A helical minibinder against a MoaD/ThiS family protein

The starting design was a 64-residue minibinder that laid its second and third helices against a MoaD/ThiS family protein from a Chloroflexota bacterium. All structures and changes in binding described here were predicted by computation, and none was confirmed by measurement.

Target sequence: MKTIRLFATIREIAGTKTLTVPFQDGETVRDLIRSIAGIHPEIGAKLLGDDGQLSNLIHVYVSGRNVEWLNGLDTVIRESDEVLLVPPTAGG

Starting binder sequence: MSPLERALRIVLRTLEEMIRKGKTKRFKDEIIMTYLGFIDLAEERGYPDIARKIAEALMKVLKQ

Computed backbone of the complex, before any changes:
């Protein structure tokens, strides 16, 4: 199981500050999104665009780094990593 | 050193000082959101080493 921290409006969508989802050490962001979608389809749908790529509606941070600057959906997540879901900066 | 690089290093030192003084808990969520923004800026502007250092410091806040 992996606990994911939610921020700002994502907390309002989920009704909680965290989600706990099925996950194994060494899986990827893609695997994590699949697990999120299985428990909370609305959040899962906002994480992927219609083309199956990461959307710009919710940013995924792995240990403080936006996965857009890593390997995107193929970014590997370790058990010790902190995972955050954060909406993009307003006004931009 | 560019003015942006200098500013990012000041931002890092500020977070490290807040952690050392125990001053991160009161506004933890705001600190996290703010410093994620600085990490993204550092990556965007070509300072990935500074981004990594800020992220390492921010992990200490997340584990409180």
């Amino acid at each position: 199981m992996k606990t994911i921290r939610l921020f700002a409006t994502i907390r309002e969508i989920a009704g909680t500050k965290t989600l706990t989802v099925p996950f194994q050490d060494g899986e990827t962001v893609r695997d994590l999104i699949r697990s999120i979608a299985g428990i909370h389809p609305e959040i899962g749908a906002k994480l992927l665009g219609d083309d199956g790529q990461l959307s710009n509606l919710i940013h995924v941070y792995v240990s403080g780094r936006n996965v857009e600057w890593l390997n995107g959906l193929d970014t590997v997540i370790r058990e010790s990593d902190e995972v955050l879901l954060v909406p993009p900066t307003a006004g931009g | 050193m560019s003015p942006l690089e200098r500013a990012l290093r000041i931002v890092l030192r500020t977070l490290e000082e807040m952690i050392r003084k125990g001053k991160t808990k009161r506004f933890k969520d705001e600190i996290i959101m703010t410093y994620l923004g600085f990490i993204d800026l550092a990556e965007e502007r070509g300072y990935p080493d500074i981004a990594r250092k800020i992220a390492e410091a921010l992990m200490k806040v997340l584990k409180q």

The binder's second helix crossed the target's strands. Its D29, I32 and M33 gathered around target F7, with M33 also reaching target V86 and D29 forming a salt bridge to target R11, while binder K28 lay near the similarly charged target R5. Binder L36 rested on target Y61 and G64, I39 on G64, and D40 lay against Y61 and hydrogen-bonded to it. Binder E43 paired with target R65 and, like its neighbour E44, touched target W69.

From the third helix, binder A55 met target G64 and R65, and binder M59 covered target S63 and E82. Binder L62 sat against target E82 and L84 and made a backbone hydrogen bond to target R5. Each variant was made from, and compared with, the best design so far, called the incumbent. All substitutions refer to the binder.

The interaction between the target and the D40I+K63N variant was predicted to suffer greatly. The model could not place this binder with confidence. Isoleucine cannot make the hydrogen bond that binder D40 had made to target Y61, whereas binder K63 had only grazed target E82. That made position 40 the likelier cause, although the pair did not separate the effects.

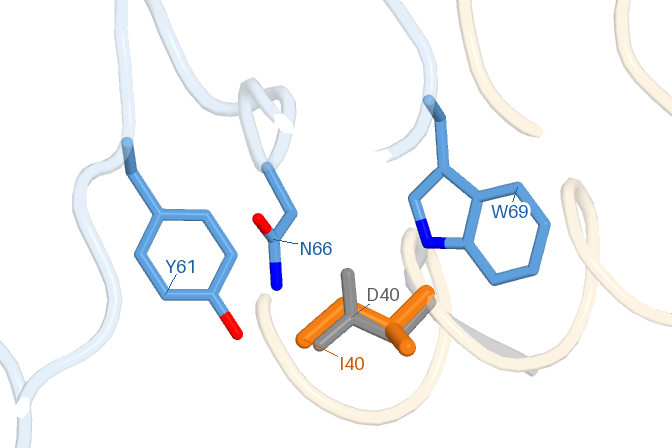
D40I, laid onto the earlier design's pose near target Y61, N66 and W69, with the old side chain gray, the new one orange and target residues blue. These views use one predicted model apiece and draw its polar contacts as dashes; the text goes by what most predictions agree on, which may be fewer bonds.

The M33T+L36M change was computed to hurt binding severely, and it yielded no reliable pose. Binder M33 had covered target F7 and V86, and L36 had covered target Y61 and G64. A short, polar threonine and a more flexible methionine may have fitted this largely nonpolar surface less well.

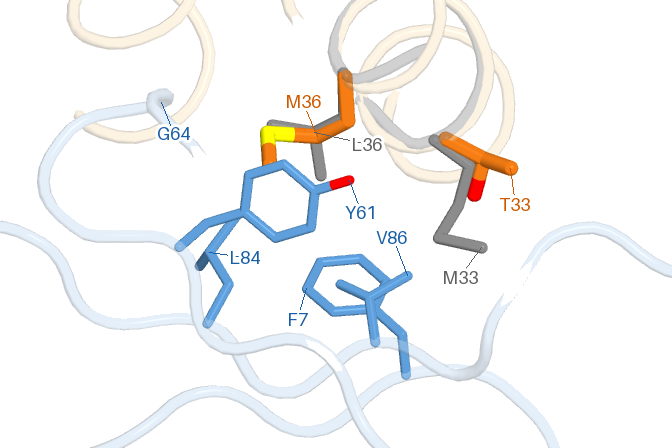
L36M and M33T, laid onto the earlier design's pose, with target F7, Y61, G64, L84 and V86.

In the I32L+K63L variant, modelled recognition of the target was far poorer. No convincing complex emerged. Binder I32 had rested on target F7, and leucine, though the same size, branches at a different carbon. Either that altered shape or the loss of lysine's charge near target E82 could have been responsible.

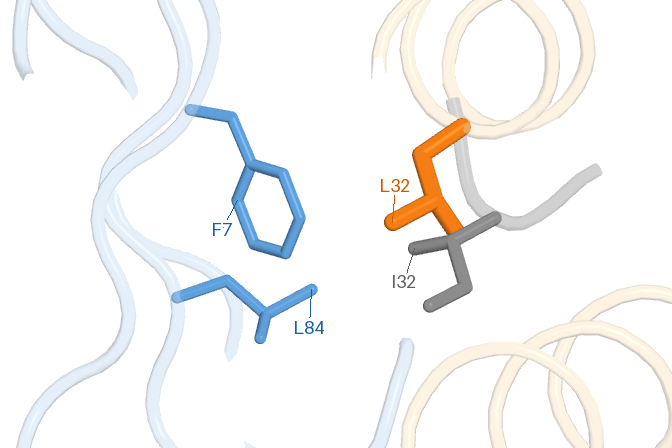
I32L with target F7 and L84.

The D40E+M59E variant was expected to bind much more weakly than the incumbent. The binder adopted a different pose, in which its E40 formed salt bridges with target R5, R11 and K17 in place of the aspartate's bond to Y61. Binder E59 found no lasting partner. In the original pose it would have faced target E82, an uncomfortable neighbour for another acid.

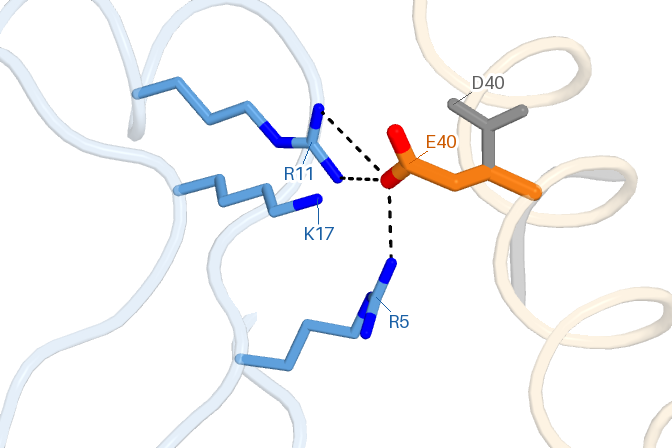
D40E with target R5, R11 and K17, the old binder laid onto the new pose.

The predicted interaction between the target and the E43Y+L62I variant benefited. Binder Y43 gave up glutamate's salt bridge to target R65 and lay against both R65 and W69, plausibly because an aromatic ring offers a broad face to arginine and tryptophan alike. Binder I62 kept leucine's contacts with target R5, E82 and L84, and binder D40 gained a hydrogen bond to target W69. Neither substitution could be credited alone, and both were carried forward in the new incumbent.

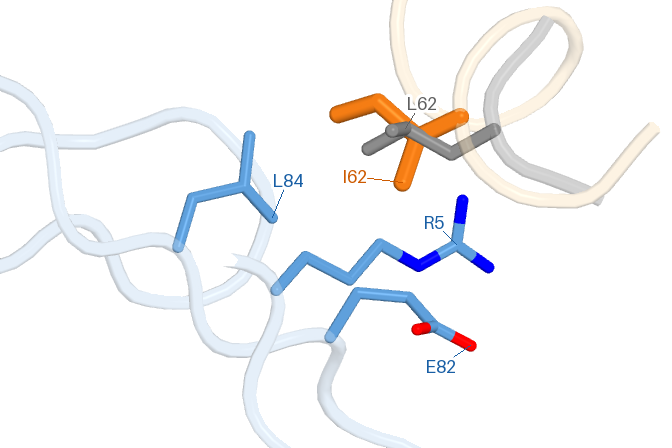
L62I with target R5, E82 and L84.

The T14V+R52K change was roughly neutral for computed binding. Position 14, in the binder's first helix, had no persistent target contact with either residue. Binder R52 had only brushed target R65, and K52 placed its positive charge close to that arginine, while binder Y43 gained a hydrogen bond to it. These effects may have offset each other, and the pair was not kept.

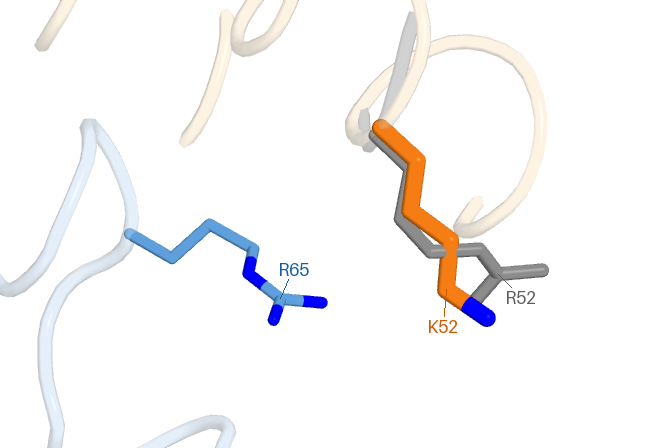
R52K with target R65.

In the K28R+L36I variant, recognition of the target was predicted to be much poorer. Binder R28 remained a positive charge near target R5. Binder I36 still met target Y61 but touched V86 instead of G64. The hydrogen bonds from binder D40 to target W69 and from the backbone of binder I62 to target R5 both disappeared, suggesting that the helices had been slightly unseated, perhaps by isoleucine's branch close to the backbone.

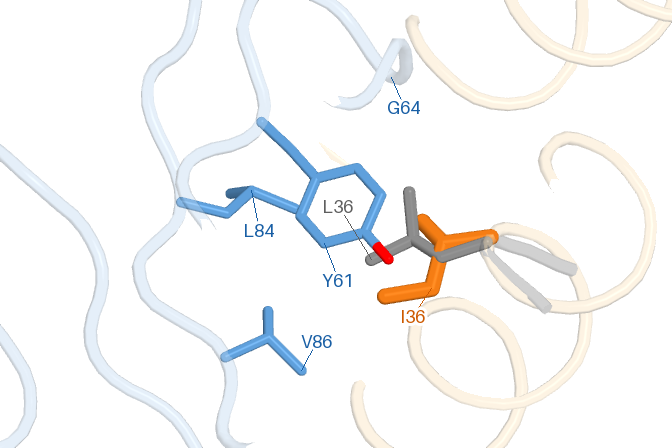
L36I with target Y61, G64, L84 and V86.

The L4I+I39V variant was expected to bind more strongly than the incumbent. Binder position 4 stayed clear of the target. Binder I39 had by then only skimmed target G64, whereas the smaller V39 rested on target R65, as binder A55 now did too. Binder D40 came near the like charge of target E68. Trimming a methyl group may have let the target's loop settle closer, though an indirect effect of L4I could not be excluded. This variant became the incumbent.

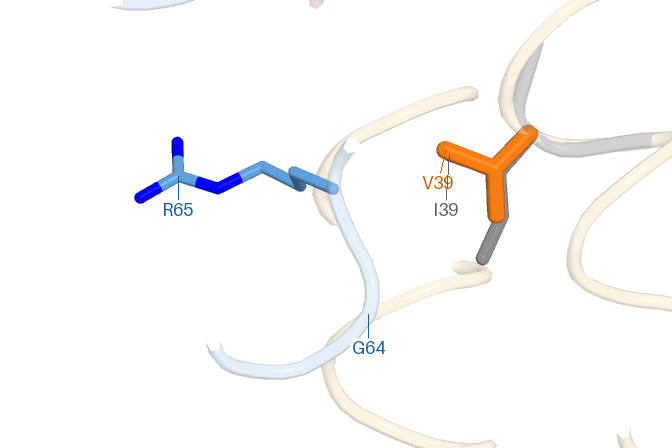
I39V with target G64 and R65.

The modelled interaction between the target and the A55Q variant suffered badly. Binder Q55 kept alanine's contacts with target G64 and R65 and even added a hydrogen bond to the backbone of target S63, while binder D40 moved away from target E68. These apparently favorable changes did not explain the result. One inference was that glutamine crowded a spot where the loop lay close to the helix.

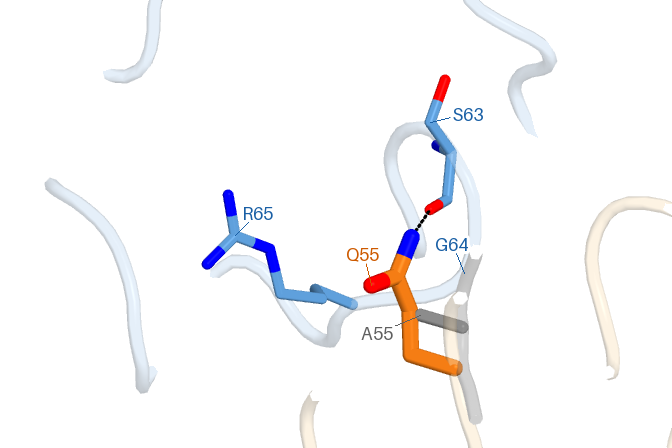
A55Q with target S63, G64 and R65.

The D40F change was predicted to hurt binding sharply, leaving no trustworthy pose. Binder D40 had been hydrogen-bonded to target Y61 and W69. Phenylalanine might seem a natural partner for these aromatic residues, but it is much bulkier and cannot replace the bonds to the tyrosine hydroxyl and the tryptophan ring NH.

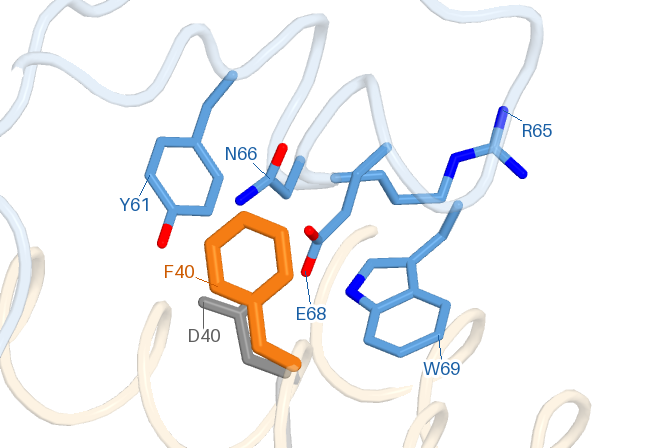
D40F, laid onto the earlier design's pose, with target Y61, R65, N66, E68 and W69.

In the L36A+A57K variant, computed recognition of the target was far poorer. Binder position 57 made no regular contact before or after. Binder A36 still touched target Y61 but no longer reached G64. Binder D40 lost its bond to target W69 and drew away from E68, while binder I62 gained contact with target R5. Removing most of the leucine probably left a gap that let the binder shift.

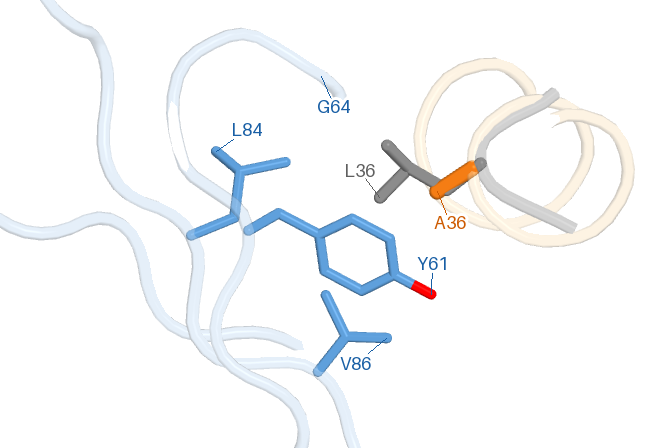
L36A with target Y61, G64, L84 and V86.

The Y43F variant was expected to bind about as well as the incumbent. Binder F43 lay against target R65 and W69 just as tyrosine had, although binder A55 lost its contact with R65. The ring therefore seemed to matter more than the hydroxyl in this background. Tyrosine was retained.

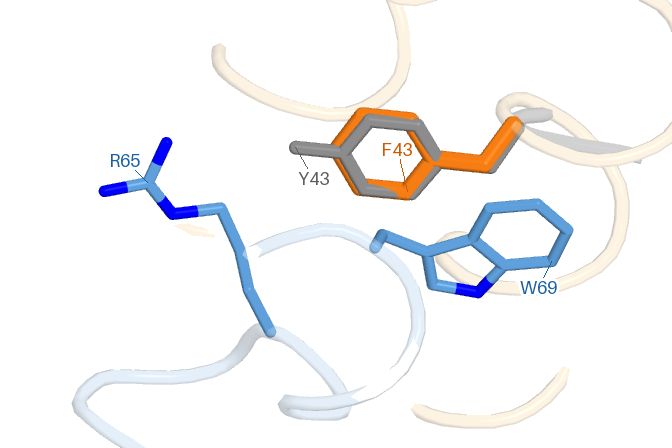
Y43F with target R65 and W69.

The interaction between the target and the Y43F+A55K variant was predicted to suffer heavily, and the binder could not be positioned with any certainty. Since Y43F alone had been tolerated, the evidence pointed to A55K. Where binder A55 had nestled against target G64 and R65, lysine would bring both bulk and a repelling charge. Together with A55Q, this suggested little spare room at that position.

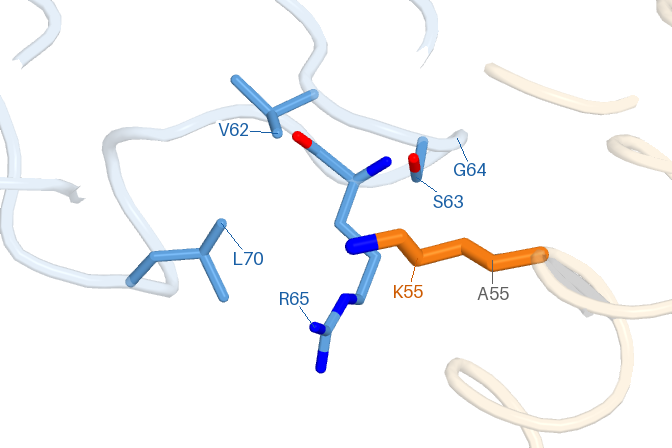
A55K, laid onto the earlier design's pose, with target V62, S63, G64, R65 and L70.

The D40V+E44Y change was computed to hurt binding greatly. It gave no dependable complex. Valine removed the hydrogen bonds from binder D40 to target Y61 and W69, while tyrosine put a large ring where binder E44 had touched W69. The other results at position 40 made valine a sufficient explanation, so little could be learned about E44Y.

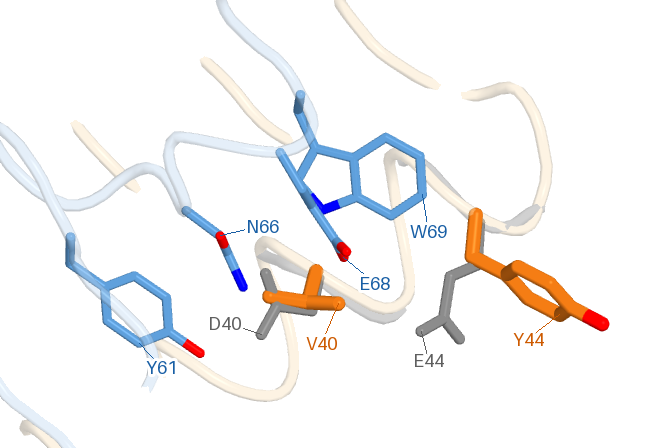
D40V and E44Y, laid onto the earlier design's pose, with target Y61, N66, E68 and W69.

In the M59A variant, predicted recognition of the target was much poorer. Binder M59 had stretched across target S63 and E82, and alanine made no sustained contact with anything on the target. This single substitution indicated that methionine's long, uncharged side chain was valuable even against polar residues.

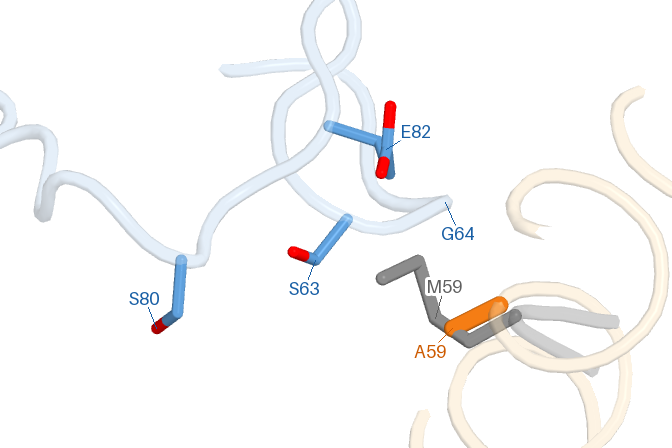
M59A with target S63, G64, S80 and E82.

The D40E+I62V variant was expected to bind far more weakly than the incumbent. The pose changed, and binder E40 again paired with target R5, R11 and K17. Binder V62 kept none of isoleucine's contacts with target R5, E82 and L84. The same salt bridges had appeared with D40E+M59E, which suggested that the longer acid encouraged a competing, less favorable arrangement.

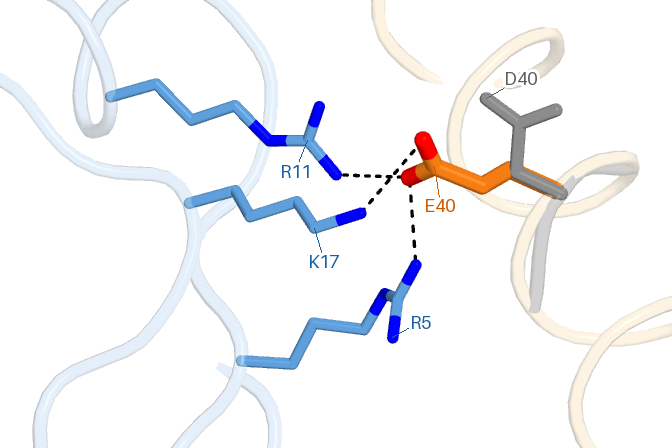
D40E with target R5, R11 and K17, the old binder laid onto the new pose.

The modelled interaction between the target and the D40N variant suffered markedly. Binder N40 preserved the hydrogen bonds to target Y61 and W69 and removed the like charge near target E68, while binder R52 came close to the positive target R65. The contacts did not readily account for so large a loss. A charged carboxylate may have accepted stronger hydrogen bonds than the neutral amide could.

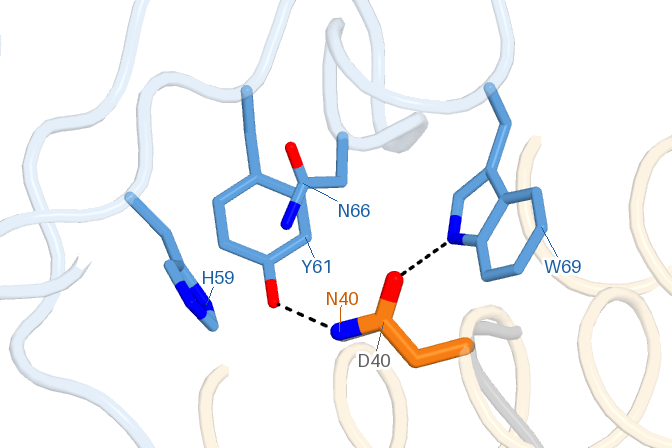
D40N with target H59, Y61, N66 and W69.

The V39I+D40E change was predicted to hurt binding badly, and no credible pose was found. It enlarged both binder V39, which had rested on target R65, and binder D40, which had linked target Y61 and W69. Isoleucine had been accommodated in earlier designs, so glutamate's extra length was the likelier difficulty.

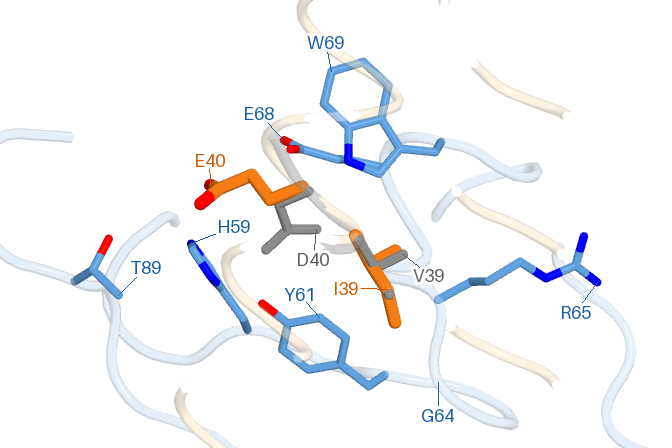
D40E and V39I, laid onto the earlier design's pose, with target H59, Y61, G64, R65, E68, W69 and T89.

In the R52K variant, computed recognition of the target was better. Where binder R52 had scarcely met target R65, K52 lay close to it despite their like charges, and binder Y43 gained a hydrogen bond to R65. The slimmer lysine may have let that bond form. The same contacts had brought no clear gain with T14V+R52K, so the benefit may have depended on adding L4I+I39V or on omitting T14V. This substitution was kept.

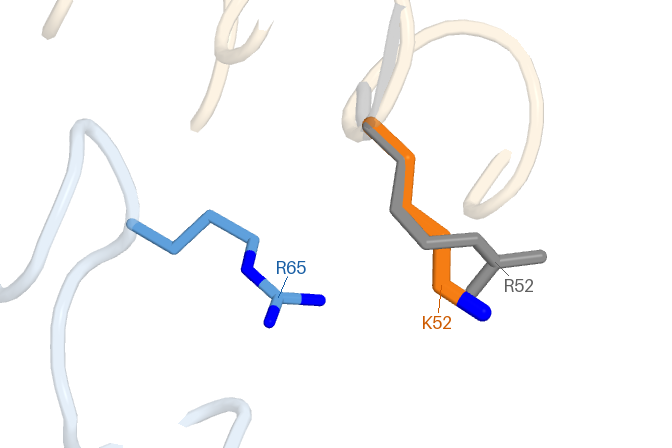
R52K with target R65.

The best design overall thus carried L4I+I39V+E43Y+R52K+L62I. It had a confidently modelled interface and was predicted to bind far better than the starting design.

Final binder sequence: MSPIERALRIVLRTLEEMIRKGKTKRFKDEIIMTYLGFVDLAYERGYPDIAKKIAEALMKVIKQ

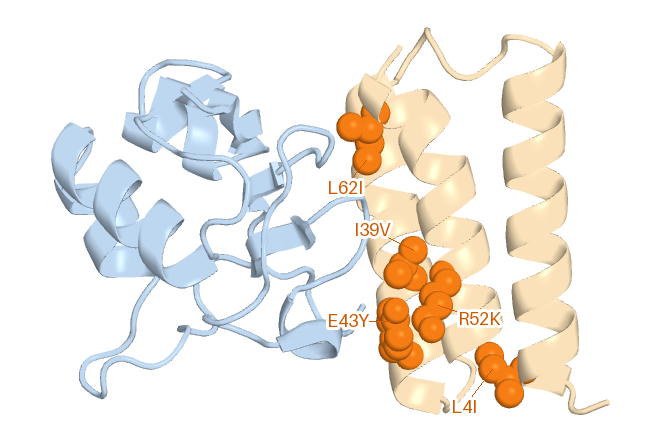
The whole final complex, with the target pale blue, the binder pale orange and the side chains that differ from the start as orange spheres.

The predictions favored a binder that covered the target's strands with closely fitted nonpolar side chains: I32 and M33 on target F7, L36 on target Y61 and G64, and isoleucine at binder position 62 on target E82 and L84, where leucine made the same contacts. Changes at 32, 33 and 36, and valine at 62, all fared poorly, although each came with a second substitution. Binder position 59 called for methionine's reach across target S63 and E82. Binder D29 supplied a salt bridge to target R11 but was never varied.

The clearest preference was for aspartate at binder position 40, hydrogen-bonded to target Y61 and W69. Every variant that replaced it was predicted to bind far worse, including those with its close relatives asparagine and glutamate. Around target G64 and R65, the predictions favored small side chains, valine at binder position 39 and alanine at 55, with an aromatic ring at 43 against target R65 and W69 and, in the final background, lysine at 52. They argued against enlarging position 55, shortening position 59, or judging a substitution by its new hydrogen bonds and salt bridges alone when the overall fit might have changed.